# Tuning a nanobody against a tail assembly chaperone

The surface this nanobody covers on its target, a tail assembly chaperone from Actinomycetes, is mostly helical. Leucine, isoleucine, methionine and phenylalanine side chains lie among charged ones, and the patch runs into an acidic loop at the end of the chain.

Target sequence: MAILDFKTLLDEAEKAPAVELKGIKGESIKLRKFENLPGADFKAVLKYIDIIQDDKVSEAGKIDAMDKCLVAAADKKDALKLALEKLPMGARNKVFGVWMEDGEAGNS

Starting nanobody: QVQLVESGGGLVRPGGSLRLSCAASGSDLILLPGGWYRQAPGKQRELVARIDLMVITEYADSVKGRFTISRDNAKNAVYLQMNSLKPEDTAVYYCNALILRLKAEYYWGQGTQVTVSS

A model of the two together, with the target as the first chain:
Amino acid sequence: MAILDFKTLLDEAEKAPAVELKGIKGESIKLRKFENLPGADFKAVLKYIDIIQDDKVSEAGKIDAMDKCLVAAADKKDALKLALEKLPMGARNKVFGVWMEDGEAGNS
Amino acid sequence: QVQLVESGGGLVRPGGSLRLSCAASGSDLILLPGGWYRQAPGKQRELVARIDLMVITEYADSVKGRFTISRDNAKNAVYLQMNSLKPEDTAVYYCNALILRLKAEYYWGQGTQVTVSS
């Protein structure tokens, strides 16, 4: 008989490596990796990646989708929404790039 | 399983052009950031060009203005247009990309030889 402890599974997910965005009112926000997202958040990320890839979507729409990917990945979603409103476009692109590229170092 | 397949390498004269292609094989995958690295004999592998999902690019200083990276999301492919080739560009060119299926993992291609010689 296999027994799984739900709290243990959640605790392991919270300890998983993440990109950390520091200095937001003295606190930090973690941007979780794809494999560590709750199912609803992972589905949201896939939806917004489709929007980013769609040539028919305006640049403003792609930027909105980029921000929504980050919010879906965040442990503190409301705090990230407010922080993104204050970031200029170049800095927002940098946050998105770092989060996207912080995949597992697959070099075996 | 997932593989990155490079093509387009070959022998070309100085001043010539080549177009490298890298395509991810497999189903139910998304090509995330990807790019090209190169390694000449006796040298370390170095970044040549990289492009992310927002079409933000990065180039090595030695290739700026001569090489152009692009991507085709429908084909899960990344391309490197190499113009004004020099003997110094001679190397094995490797595709590297982050591929999302259940999790995001980096993959390397097998490499394609580019030789620039008279």

All structures and binding effects here come from computation, not measurement. Residues are numbered sequentially along each chain, with no antibody numbering scheme. Each trial mutates the best design so far, the incumbent, and is compared with it.

## Trial 1: Ile30→Tyr, Ile56→Phe, Ala104→Arg, Glu105→Arg

The verdict on these four mutations is a predicted gain. In CDR1, Tyr30 keeps isoleucine's contact with target Ile49 and adds a hydrogen bond to target Asp50. In CDR2, Phe56 still touches target Asn93 and now reaches Met89.

In CDR3, Ala104 only rested against target Phe34. Arg104 also forms a salt bridge with the target's Glu35 and hydrogen bonds to its backbone at Trp99, Met100 and Asp102. Position 105, previously without a steady contact, now pairs with target Glu104. Positive charge plausibly suits this acidic region, but the trial cannot apportion credit. All four mutations carry forward.

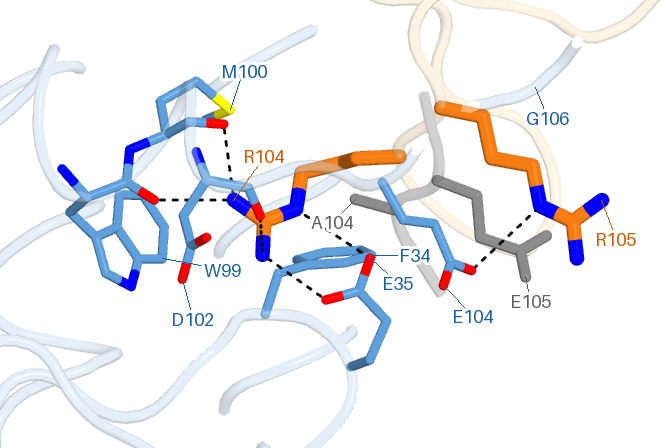
Ala104→Arg and Glu105→Arg near target Phe34, Glu35, Asp102 and Glu104, with old side chains gray, new ones orange and target residues blue. Dashes in these pictures mark polar contacts in a single prediction; some don't hold up in repeat predictions, and the text doesn't count them.

## Trial 2: Asp52→Glu

Basically, Asp52→Glu pushes predicted binding far downward. The incumbent's Asp52, in CDR2, hydrogen bonds to target Asn93 while sitting near the like charge of target Glu101. The variant has no reliable pose to inspect, but a longer acid might miss that bond or worsen the repulsion. Asp52 stays.

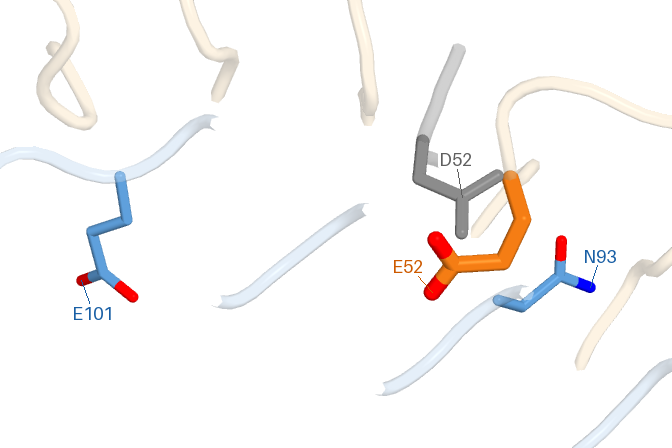
Asp52→Glu with target Asn93 and Glu101.

## Trial 3: Leu32→Thr, Phe56→Gln, Arg105→Asn, Tyr106→Ser

Given these mutations, the variant is expected to bind far more weakly than the incumbent. It cannot be placed with confidence. The changes put several contacts at risk: Leu32 on target Met100, Phe56 on target Met89, Arg105's salt bridge, and Tyr106's hydrogen bond to the backbone of target Glu101. No single mutation can be blamed, and none is kept.

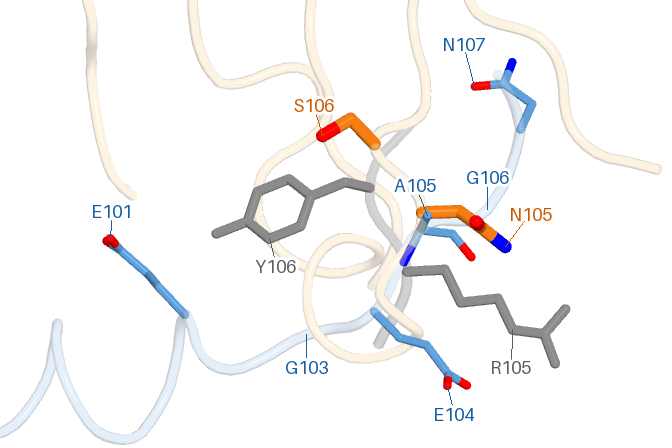
Tyr106→Ser and Arg105→Asn, laid onto the earlier pose beside target Glu101, Gly103, Glu104 and Gly106.

## Trial 4: Leu32→Phe

By the model's reckoning, the Leu32→Phe variant is a weaker binder than the incumbent. The ring keeps this CDR1 position's contact with target Met100 and adds Ile49, while the binder's Met54 loses target Phe96. Extra bulk may disturb the neighboring packing, though the contacts give no clear explanation. Leucine remains.

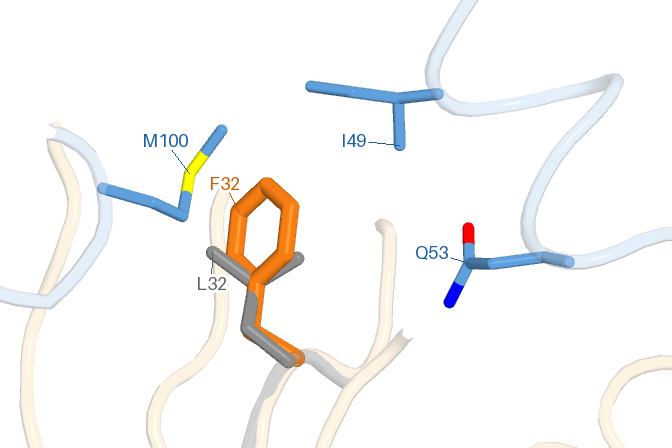
Leu32→Phe among target Ile49, Gln53 and Met100.

## Trial 5: Arg104→Lys

Arg104→Lys comes back as a predicted loss. Lysine still touches target Phe34 and bonds to the backbone of Met100, but the Glu35 salt bridge and the bonds to Trp99 and Asp102 disappear. Charge alone seems insufficient: arginine's flat guanidinium group can donate hydrogen bonds across a wider span than lysine's single amine. Arg104 is retained.

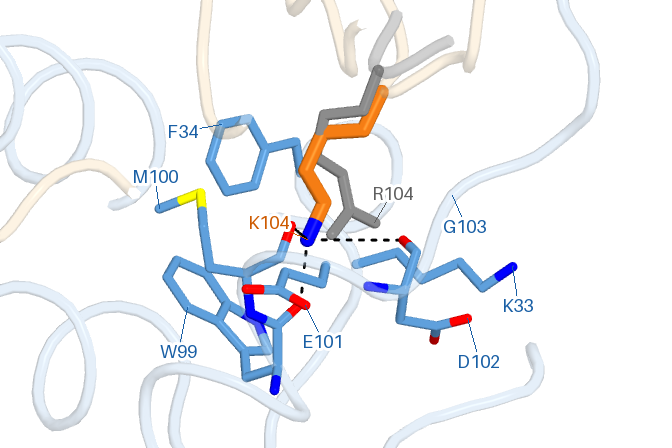
Arg104→Lys near target Phe34, Trp99, Met100 and Asp102.

## Trial 6: Pro33→Lys, Asp52→Ser, Leu53→Ile, Met54→Gly

Together, these mutations drive modelled binding sharply down. Lys33 gains a salt bridge with target Glu101, and Ile53 keeps leucine's partners, but Ser52 and Gly54 make no steady contact. Met54 had nestled among target Ile52, Lys62, Ile63, Met66, Asn93 and Phe96. Emptying that largely nonpolar site is a plausible cost, although it is not tested alone. The incumbent stands.

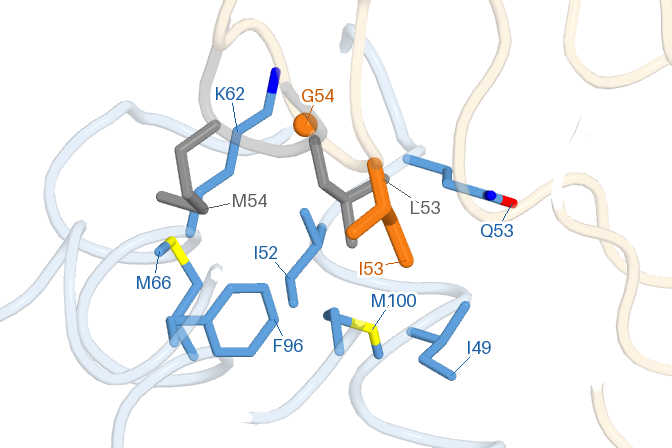
Leu53→Ile and Met54→Gly facing target Ile52, Gln53, Lys62, Met66 and Phe96.

## Trial 7: Phe56→Asp

With Phe56→Asp, the variant is expected to fall far short of the incumbent. No dependable pose emerges. Phenylalanine lies against target Met89 and Asn93, and a short, charged side chain is probably a poor substitute for that broad nonpolar surface. Phe56 stays.

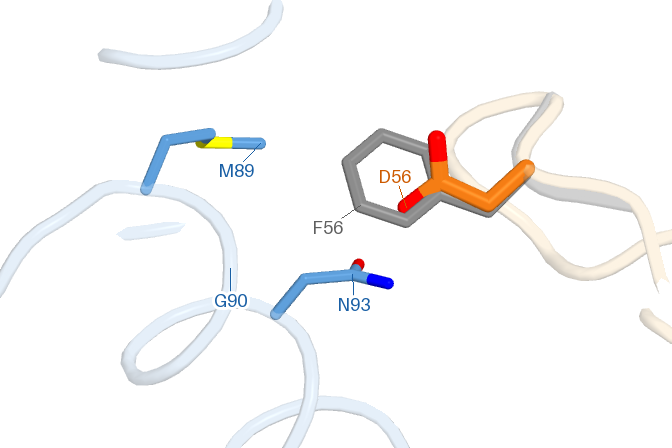
Phe56→Asp, laid onto the earlier pose near target Met89, Gly90 and Asn93.

## Trial 8: Tyr30→Phe, Asp52→Arg, Leu102→Ile, Arg105→Lys

The model rates this variant a much weaker binder than the incumbent. Its position on the target is uncertain. Phe30 lacks the hydroxyl that bonds to target Asp50, and Arg52 puts a long cation where a short acid met target Asn93. The CDR3 swaps are milder, and Leu102 only grazed target Glu35. Their separate effects are unknown, and all four are dropped.

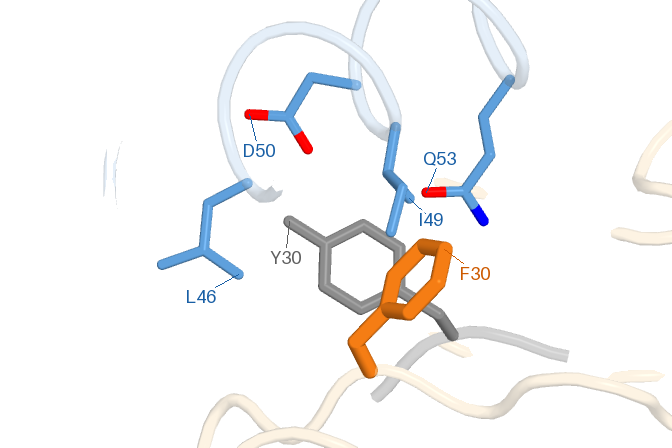
Tyr30→Phe beside target Leu46, Ile49, Asp50 and Gln53.

## Trial 9: Pro33→Ala

For Pro33→Ala, the computed verdict is a gain. Proline rested on target Glu101, which alanine hardly reaches. Elsewhere, the binder's Leu53 picks up target Ile49, and its framework residue Asn73 bonds to the backbone of target Gln53. Removing proline's rigid ring may let CDR1 and its neighbors settle more comfortably. Ala33 joins the incumbent.

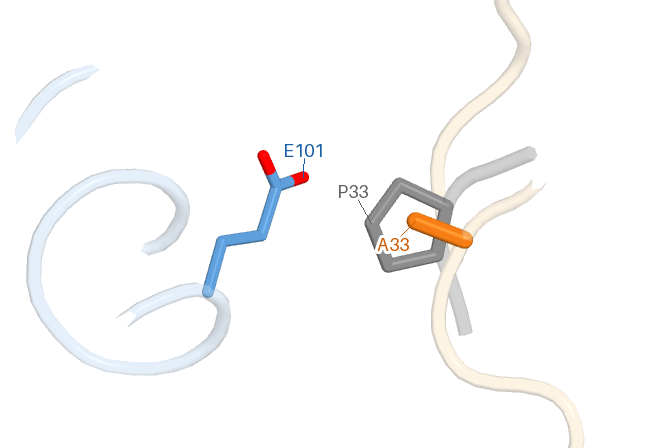
Pro33→Ala next to target Glu101.

## Trial 10: Tyr106→Phe

Put simply, Tyr106→Phe sends predicted binding steeply downward. The ring still lies on target Gly103, and the main-chain bonds to target Glu104 and Gly106 survive. Without the hydroxyl, however, the bond to the backbone of target Glu101 goes, and the binder's Arg104 also loses its hold on target Glu35. That hydroxyl appears to help position CDR3, so tyrosine stays.

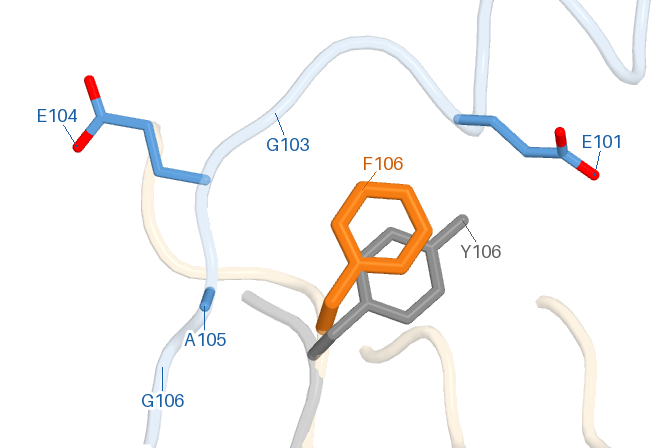
Tyr106→Phe along target Glu101, Gly103, Glu104 and Gly106.

## Trial 11: Arg105→Glu

Given Arg105→Glu, a return to the starting residue, binding is expected to fall below the incumbent's. In the current pose, Arg105 touches target Gly106 without its earlier salt bridge, while glutamate makes no steady contact. An acid is probably less welcome beside the target's acidic loop. This suggests that Arg105 contributes in its own right, and it is kept.

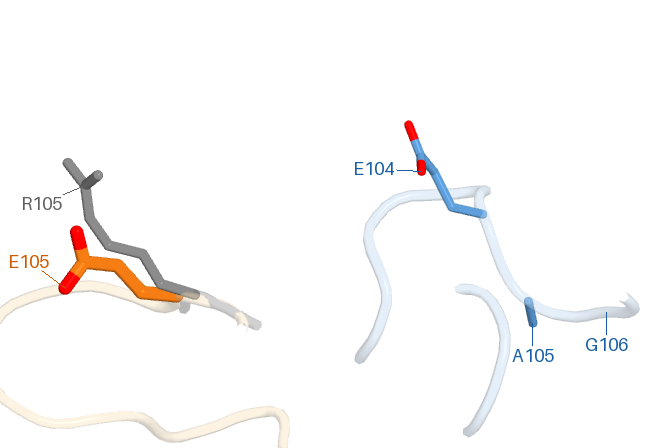
Arg105→Glu beside target Glu104, Ala105 and Gly106.

## Trial 12: Leu100→Asp

By the model's estimate, the Leu100→Asp variant binds far more weakly than the incumbent. Leu100, in CDR3, sits against target Phe34, and the variant finds no convincing pose. Aspartate would have to shed water to occupy this greasy spot, probably with little in return. Leucine stays.

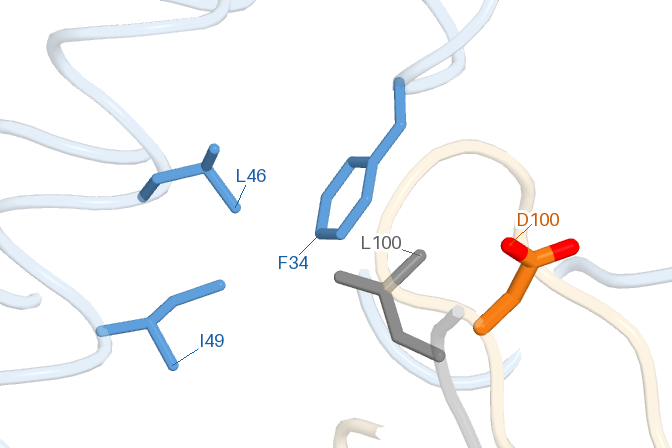
Leu100→Asp near target Phe34, Leu46 and Ile49.

## Trial 13: Leu32→Pro, Leu102→Val, Arg104→Leu, Arg105→Asn

The verdict on this set is a large predicted loss. There is no trustworthy pose to read. Leu104 cannot reproduce arginine's side-chain bonds, Asn105 removes another positive charge, and Pro32 constrains the backbone where leucine met target Met100. Val102 shortens a peripheral residue. Several causes are possible, and the incumbent is unchanged.

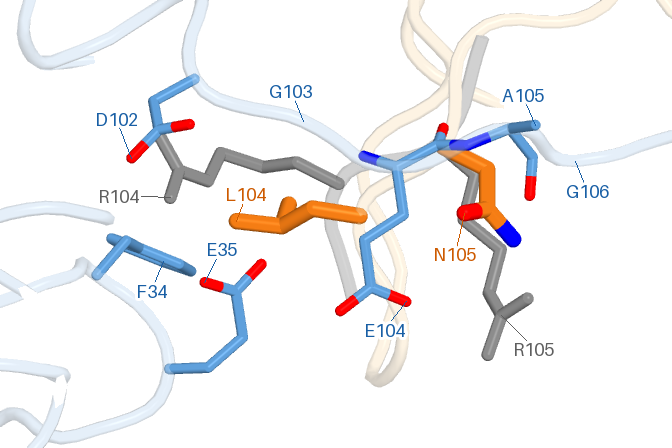
Arg104→Leu and Arg105→Asn, laid onto the earlier pose near target Phe34, Glu35, Asp102 and Glu104.

## Trial 14: Leu100→Pro

Basically, Leu100→Pro pulls computed binding far down. Again the variant cannot be placed reliably. Proline is nonpolar, but it lacks leucine's reach toward target Phe34 and may distort CDR3. Taken with the aspartate result, this suggests that the position needs the right shape as well as a greasy side chain. Leu100 remains.

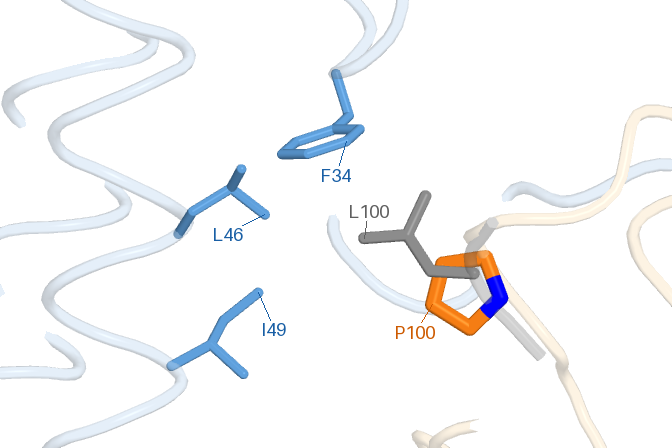
Leu100→Pro, laid onto the earlier pose near target Phe34, Leu46 and Ile49.

## Trial 15: Tyr30→Ala, Asp52→Ala, Leu100→Trp, Arg104→Gly

With these mutations, the variant is expected to trail the incumbent by a wide margin. Its pose is unresolved. Ala30 gives up the ring that met target Leu46, Ile49 and Asp50, and Gly104 removes a heavily bonded side chain. Ala52 sheds a like charge near target Glu101, while Trp100 adds bulk by target Phe34. The effects cannot be separated, and none of the mutations is adopted.

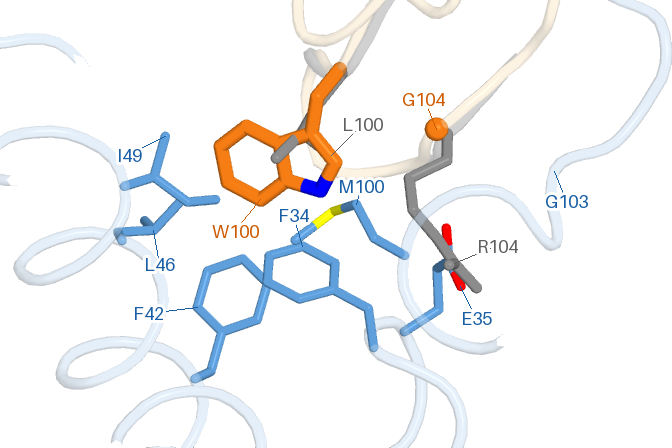
Arg104→Gly and Leu100→Trp, laid onto the earlier pose among target Phe34, Glu35, Ile49 and Met100.

## Trial 16: Val55→Gly

By the model's reckoning, the Val55→Gly variant is a stronger binder than the incumbent. Neither residue makes steady contact with the target, so contacts do not explain the result. Glycine tolerates backbone angles that valine resists, which might ease the CDR2 turn between Met54 and Phe56. Gly55 carries forward.

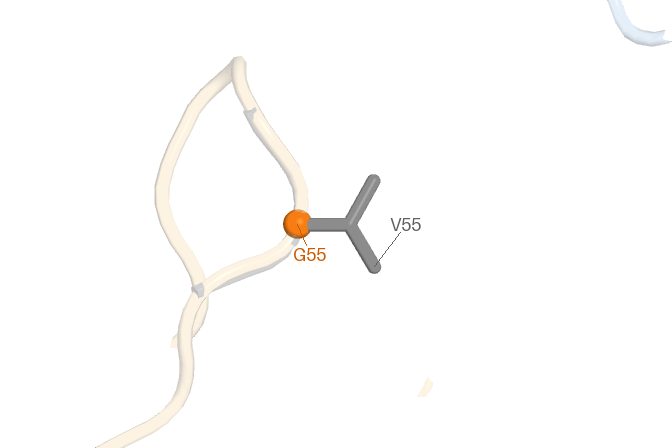
Val55→Gly, with no target residue close enough to be drawn.

## Trial 17: Leu98→Asn

Leu98→Asn returns a large predicted loss. Leu98, at the base of CDR3, leans on target Glu101, and the variant yields no reliable pose. Although its partner is charged, leucine may supply nonpolar packing or loop support that asparagine cannot. Leu98 stays.

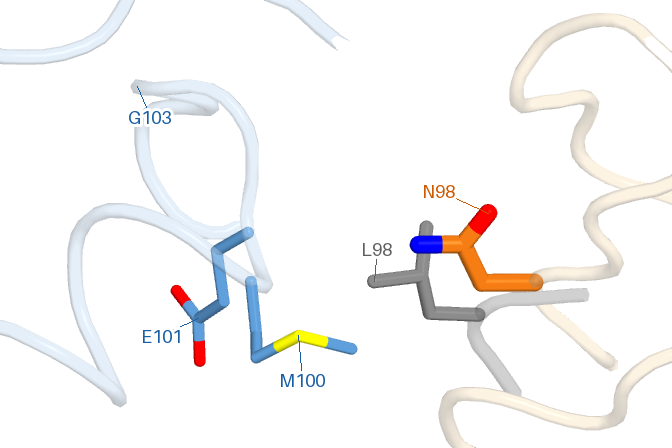
Leu98→Asn near target Met100, Glu101 and Gly103.

## The resulting design

The best design is the one from trial 16, carrying Ile30→Tyr, Pro33→Ala, Val55→Gly, Ile56→Phe, Ala104→Arg and Glu105→Arg. It is predicted to bind far better than the starting nanobody, with a confidently modelled interface.

Final sequence: QVQLVESGGGLVRPGGSLRLSCAASGSDLYLLAGGWYRQAPGKQRELVARIDLMGFTEYADSVKGRFTISRDNAKNAVYLQMNSLKPEDTAVYYCNALILRLKRRYYWGQGTQVTVSS

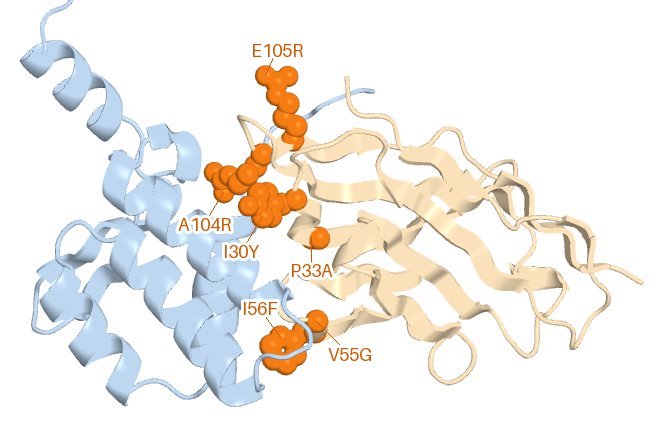
The whole final complex, with the target pale blue, the binder pale orange and side chains that differ from the start as orange spheres.

## What this target wants from a binder

On the helices, the predictions favor well-fitted nonpolar side chains: binder Leu100 against target Phe34, Leu32 against Met100, and Phe56 against Met89. Binder Leu53 and Met54 cover the patch around target Ile52 and Phe96, while Tyr30 combines packing with a bond to target Asp50. Those three are never changed alone, so their individual value is less certain.

Near the acidic loop, the predictions favor specific hydrogen bond donors. Binder Arg104 links target Glu35 to the backbone around Met100, and Tyr106 offers its hydroxyl to the backbone of target Glu101. Binder position 105 does better with arginine than with glutamate. Leucine at 98 and aspartate at 52 are worth preserving, while alanine at 33 and glycine at 55 seem to help indirectly.

The predictions argue against acids at binder positions 56 and 100, proline at 100, asparagine at 98 and an aromatic ring at 32. They also argue against trusting a swap because it looks conservative: Asp52→Glu, Arg104→Lys and Tyr106→Phe each weaken modelled binding.